Designing a nanobody against a bacteriocin transport accessory protein

How does a binder cover a surface that is oily in one place and charged in the next? On this bacteriocin transport accessory protein from Carnobacteriaceae, the site combines a proline and a phenylalanine with arginines, acidic residues and small polar side chains. Covering the nonpolar groups releases water, but burying a charge is costly unless the binder supplies a partner.

Target sequence, possibly a single domain: MSVSPQEFLQLAESFNEVTPEKAEELLEAGQGSIVFVGRETCPFCCQFIPRLHQVAQDQDLTINFLHSQHPDYLEAISDFREKYEVPTVPALLYSDDSTDGVKSVSDSSMSEADIKSFINL

Starting nanobody: QVQLVESGGGLVQAGGSLRLSCAASGSTFRITDTGWYRQAPGKQRELVAVINSRGRTFYADSVEGRSTISSDNAKNTVYLQLSSLKPEDTAVYYCNAEIWLLGGPPLLLPYWGQGTQVTVSS

A model of the two together, with the target as the first chain:
Amino acid sequence: MSVSPQEFLQLAESFNEVTPEKAEELLEAGQGSIVFVGRETCPFCCQFIPRLHQVAQDQDLTINFLHSQHPDYLEAISDFREKYEVPTVPALLYSDDSTDGVKSVSDSSMSEADIKSFINL
Amino acid sequence: QVQLVESGGGLVQAGGSLRLSCAASGSTFRITDTGWYRQAPGKQRELVAVINSRGRTFYADSVEGRSTISSDNAKNTVYLQLSSLKPEDTAVYYCNAEIWLLGGPPLLLPYWGQGTQVTVSS
Repeated sequence: MSVSPQEFLQLAESFNEVTPEKAEELLEAGQGSIVFVGRETCPFCCQFIPRLHQVAQDQDLTINFLHSQHPDYLEAISDFREKYEVPTVPALLYSDDSTDGVKSVSDSSMSEADIKSFINL
Repeated sequence: QVQLVESGGGLVQAGGSLRLSCAASGSTFRITDTGWYRQAPGKQRELVAVINSRGRTFYADSVEGRSTISSDNAKNTVYLQLSSLKPEDTAVYYCNAEIWLLGGPPLLLPYWGQGTQVTVSS
């Protein structure tokens, strides 16, 4: 089920918006941080965010949201996406003690169960 | 440095078909996704269709079943085939793409074309 761009932005308000620098800091700390990369103008992101939001609500999770085209950070977003191999949006990135670094996936078709499995739930 | 140029618009009678093209040209680049949007007078710009670099497609409900988006990567061109056209399809159609610029440090930027007019007469 897809949402409108306006609905995307409303759902994303429940997330913790971060800069690329902060996103990298959280991921490199390896403490179970979840980063979602996306934008409201991408229909695959609009398909994905309701499932991500549902998982976050059900599991009481903090989602760190990196807007993929934030005008103040275009170069830093490009560096982030290249470093973590994020070829398309939406994307999830996650790291904890068990992941041996930062893992990422770019797959808008992930079910809620797939999302939970990716973040070790 | 990179340009998107739409073409293929024009005047067509209801029930007809058009194929719109969005061609990217410029220095070294790689396209990640391409979308088609449209804007009728007095209306907000709305999504029509998107194709991403993995070949996945998305269609707005208003054109589902009447449109096909496809890519020709050798020509850096994305096509939107519209069929069974209706007067309400009258709009300026824009392409938008997210493009990696590869001539220096890699940089990912959004680009918009200038639009192509589609007019569907009854």

Residues are numbered sequentially along each chain, without an antibody numbering scheme. All structures and outcomes here are computed predictions, untested by experiment. Each round mutates the template, meaning the best design so far, and is compared with it.

1. What happens with Pro106Tyr, in the nanobody's CDR3 loop, where the proline rests against target Glu82? The design ranks worse. Tyr106 makes a backbone hydrogen bond to target Ser78 but gives up Glu82, and binder Trp100 loses touch with Ser78. The large ring may be hard to fit beside this helix.

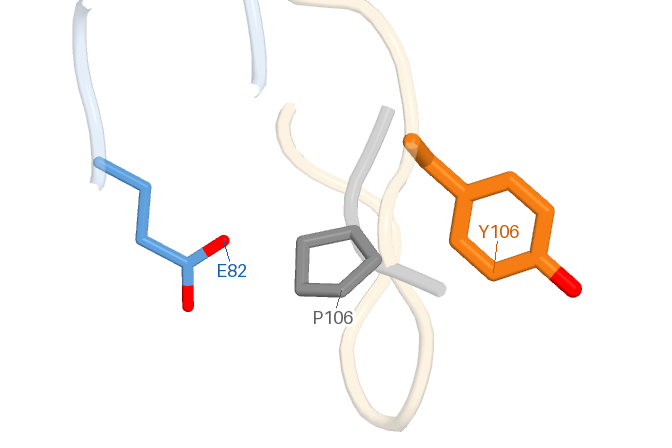
Pro106Tyr beside target Glu82, with the old side chain gray, the new one orange and target residues blue. In every panel, a dashed line is a polar contact in that particular model; the description keeps to bonds found in a majority of the models.

2. Binder Trp100, also in CDR3, lies across target Ser78, Arg81 and Glu82, so how does Trp100Phe fare? The ranking is about the same, and the template stays. Phenylalanine keeps only Glu82, which suggests that the tryptophan's wider reach adds little in this design.

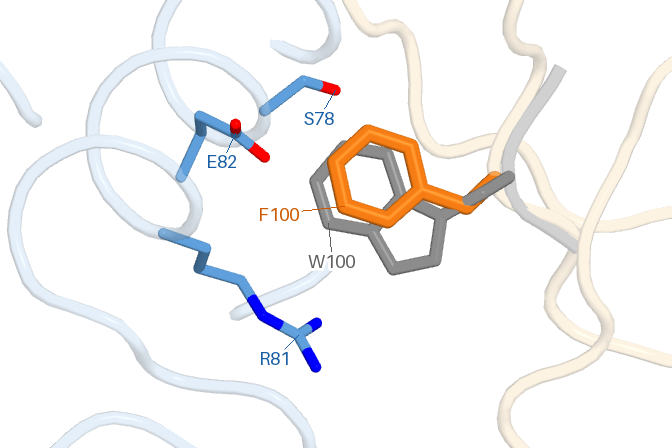
Trp100Phe with target Ser78, Arg81 and Glu82.

3. In CDR2, Asn52 sits against target Phe44; what does Asn52Gly do? The modelled interface deteriorates sharply. Glycine makes no lasting contact, and binder Asp33 loses its salt bridge to target Arg39. The asparagine may both cover the ring and hold its neighbors in position.

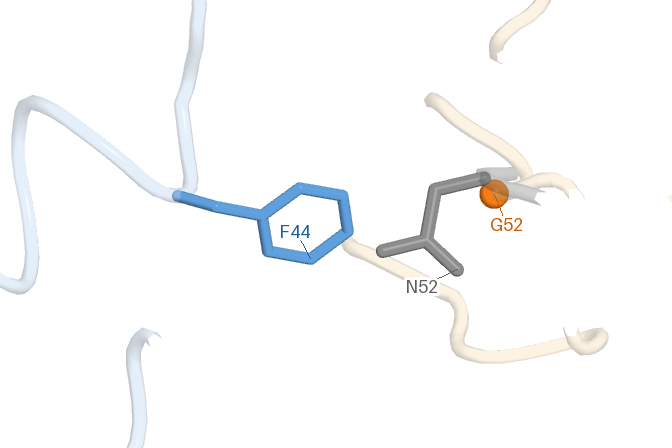
Asn52Gly next to target Phe44.

4. What about Leu108Trp in CDR3, where leucine leans on target Arg81 and hydrogen-bonds through its backbone to Ser78? This ranks far worse. Tryptophan keeps both contacts, adds packing on Ser78 and Glu82, and hydrogen-bonds to the backbone of Pro87, while binder Trp100 loses Ser78. The extra contacts may come at the price of crowding the loop.

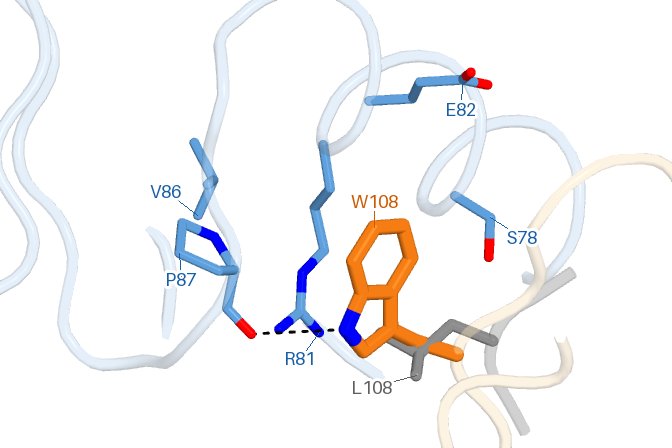
Leu108Trp among target Ser78, Arg81, Glu82, Val86 and Pro87.

5. Phe58 in CDR2 covers target Pro43, Phe44 and Gln47; how does Phe58Leu compare? The mutation is computed to be unfavorable. Leucine touches the same residues, so the contacts alone do not explain it. A flat aromatic ring may fit the proline and phenylalanine more closely.

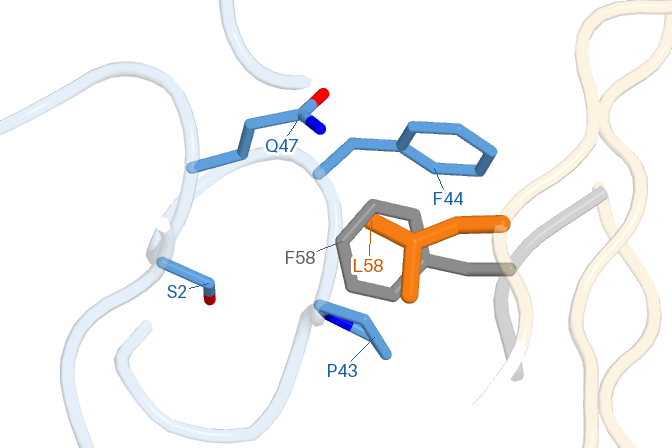
Phe58Leu with target Pro43, Phe44 and Gln47.

6. And if Phe58Tyr, at that same patch, is paired with Pro110Ser in CDR3, where proline contacts target Gln69? The ranking hardly moves, and neither mutation is kept. Tyrosine holds Pro43 and Phe44 but not Gln47, serine only grazes Gln69, and binder Leu109 leaves target Leu74. This fits a preference for a ring at 58, although the two effects could offset each other.

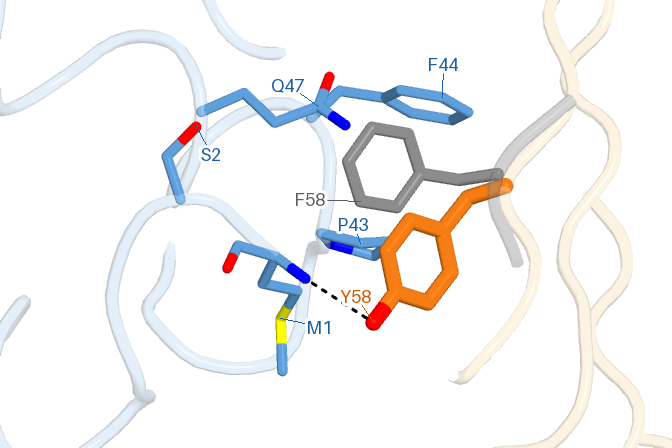
Phe58Tyr with target Pro43, Phe44 and Gln47.

7. Thr32 in CDR1 only brushes target Pro87, so what comes of Thr32Tyr? The design ranks worse. Tyrosine now packs against Pro87, a normally agreeable pairing of rings. That contact does not account for the decline, though the bulk may carry a cost elsewhere.

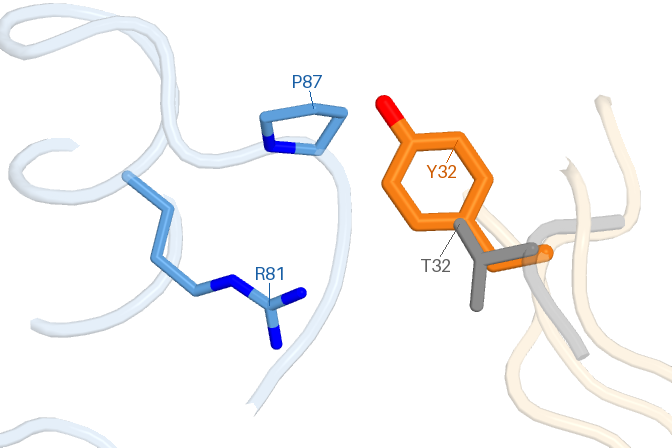
Thr32Tyr near target Arg81 and Pro87.

8. How do Leu107Glu and Leu108Met fare together, replacing CDR3 leucines that meet target Glu75 (from 107) and Ser78 and Arg81 (from 108)? The modelled interface deteriorates. Methionine preserves the old contacts, but Glu107 leaves Glu75 and scarcely reaches Ser78, which binder Trp100 loses. Repulsion between the glutamates is plausible, though neither mutation is tested alone.

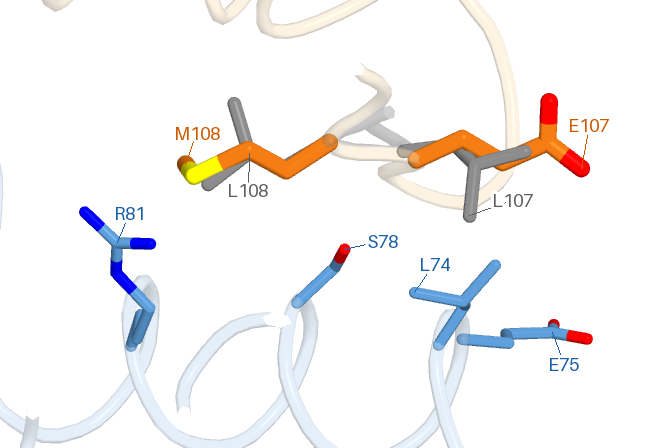
Leu107Glu and Leu108Met with target Leu74, Glu75, Ser78 and Arg81.

9. Asn52 contacts target Phe44, while Glu98 in CDR3 forms salt bridges with target Arg39 and Arg81 and a hydrogen bond with Gln69; what follows from Asn52His plus Glu98His? The pair ranks far worse, and the prediction settles on no reliable binding arrangement. Removing a negative charge between two arginines is a likely cause, but the histidine at 52 may contribute.

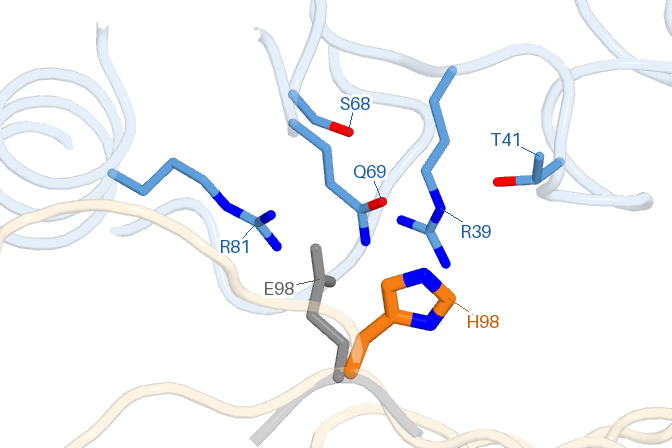
Glu98His, laid onto the earlier design's pose, with target Arg39, Gln69 and Arg81.

10. Asp33 in CDR1 forms a salt bridge with target Arg39; what is the effect of Asp33Glu? The modelled interface improves greatly, and this design becomes the template. Glutamate makes the same salt bridge. Its extra methylene probably lets the charges meet with better geometry or less strain.

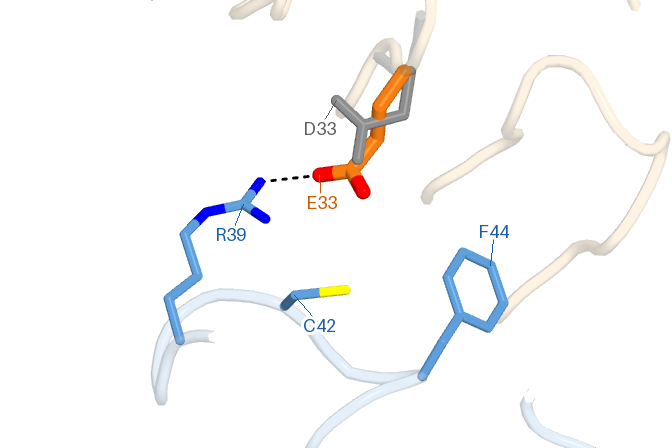
Asp33Glu with target Arg39, Cys42 and Phe44.

11. With Thr32 lightly touching target Pro87 and Thr88, and Glu33 paired with Arg39, where do Thr32Val and Glu33Asp lead? Together they are computed to be unfavorable. Valine packs against Thr88, and aspartate retains the salt bridge. Round 10 points to the shorter acid as the likely cause, leaving the valine's own effect uncertain.

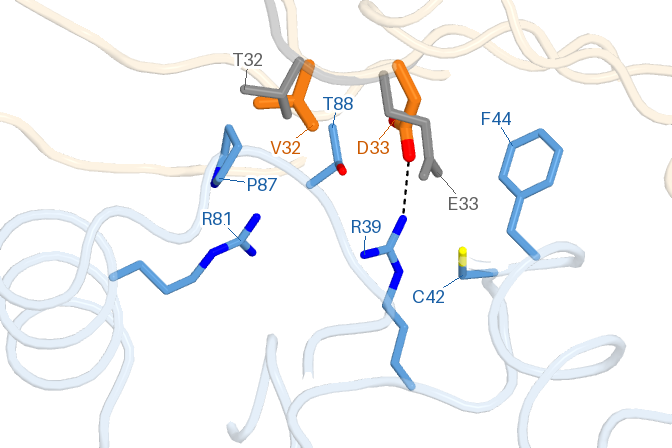
Thr32Val and Glu33Asp with target Arg39, Pro87 and Thr88.

12. What does Lys do in Leu109Lys, where the CDR3 leucine rests on target Leu74? The ranking is essentially unchanged, so the template stands. Lysine finds no steady partner, and binder Asn52 loses a contact with target Thr88. The pairing of leucines seems to contribute little.

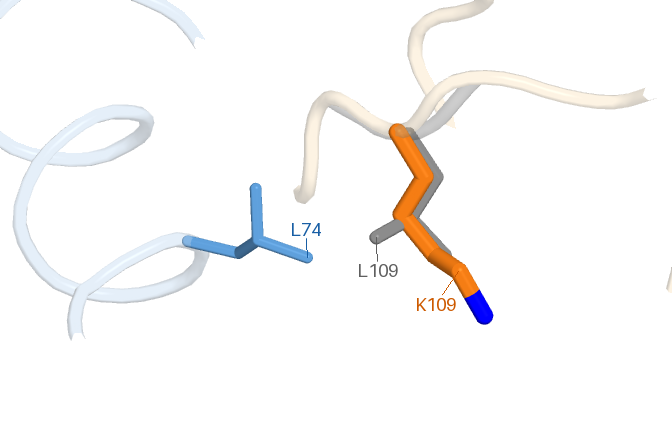
Leu109Lys beside target Leu74.

13. Leu108 still contacts target Arg81 and bonds through its backbone to Ser78; how does Leu108Val perform? It ranks better and is carried forward. Valine keeps the hydrogen bond and packs on Ser78 instead of Arg81. Binder Trp100 trades target Ser78 for Pro87, binder Arg54 trades Thr88 for Asp107, and binder Asn52 leaves Thr88. A compact side chain may let the loop settle, consistent with the poor showing of tryptophan here.

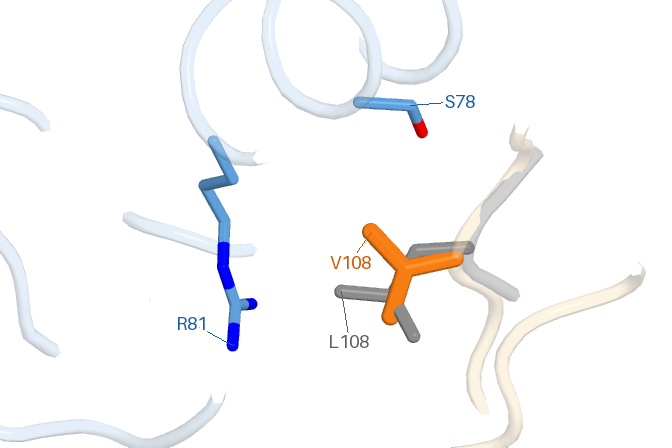
Leu108Val with target Ser78 and Arg81.

14. What is the result of Glu33Ile, at the position that makes a salt bridge to target Arg39? The design ranks far worse. Isoleucine packs against target Phe44, but the salt bridge is gone and binder Arg54 loses target Asp107. Nonpolar contact apparently cannot make up for taking a partner away from the arginine.

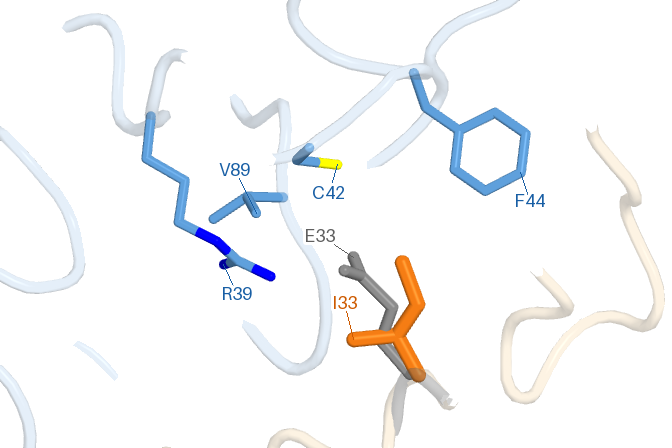
Glu33Ile with target Arg39, Cys42, Phe44 and Val89.

15. Pro106 and Pro110 in CDR3 touch target Glu82 and Gln69 respectively; what do Pro106Val and Pro110Ile bring? The pair is computed to be favorable and joins the template. Each new residue keeps its predecessor's partner, binder Trp100 gains target Val86, and binder Glu98 loses its hydrogen bond to Gln69. Replacing the prolines may free the loop to adjust, but the credit cannot be divided between them.

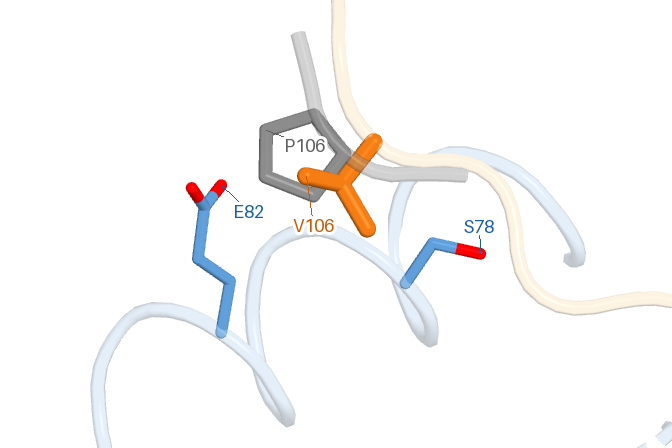
Pro106Val with target Ser78 and Glu82.

The best design overall carries Asp33Glu, Pro106Val, Leu108Val and Pro110Ile. It ranks far better than the start, and its interface is predicted with confidence.

Final nanobody: QVQLVESGGGLVQAGGSLRLSCAASGSTFRITETGWYRQAPGKQRELVAVINSRGRTFYADSVEGRSTISSDNAKNTVYLQLSSLKPEDTAVYYCNAEIWLLGGPVLVLIYWGQGTQVTVSS

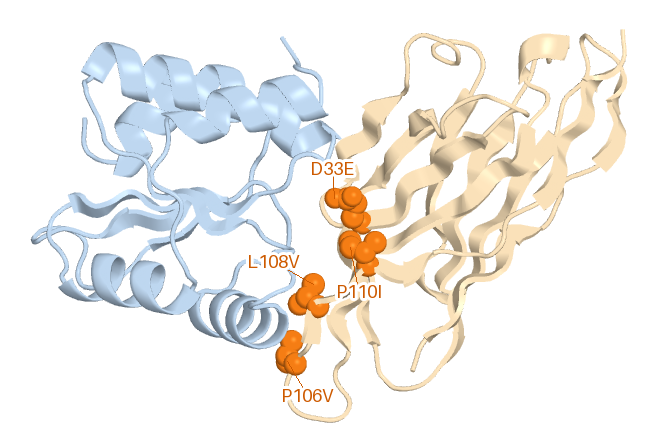
The final complex, with the target pale blue, the binder pale orange and the side chains that differ from the start as orange spheres.

So what does this target want? The predictions favor acidic partners for its arginines: glutamate at binder position 33, ahead of aspartate and far ahead of isoleucine, facing Arg39. Glu98 pairs with both Arg39 and Arg81, although its replacement is tested only alongside another mutation.

Over target Pro43 and Phe44, the predictions favor an aromatic ring at binder position 58 and asparagine over glycine at 52. Binder Leu47, Val50 and Arg56 complete that patch, and Arg54 and Arg56 hydrogen-bond to the target loop holding Ser106 and Ser108, but none of these four binder residues is varied.

Along the helix bearing target Ser78 and Glu82, the predictions favor compact nonpolar residues: valine at binder position 108, and valine at 106 together with isoleucine at 110 near target Gln69. Position 100 tolerates phenylalanine, and 109 tolerates lysine. The choices to avoid are large aromatics at 32, 106 and 108, loss of the charge at 33 and, less certainly, an acid at 107.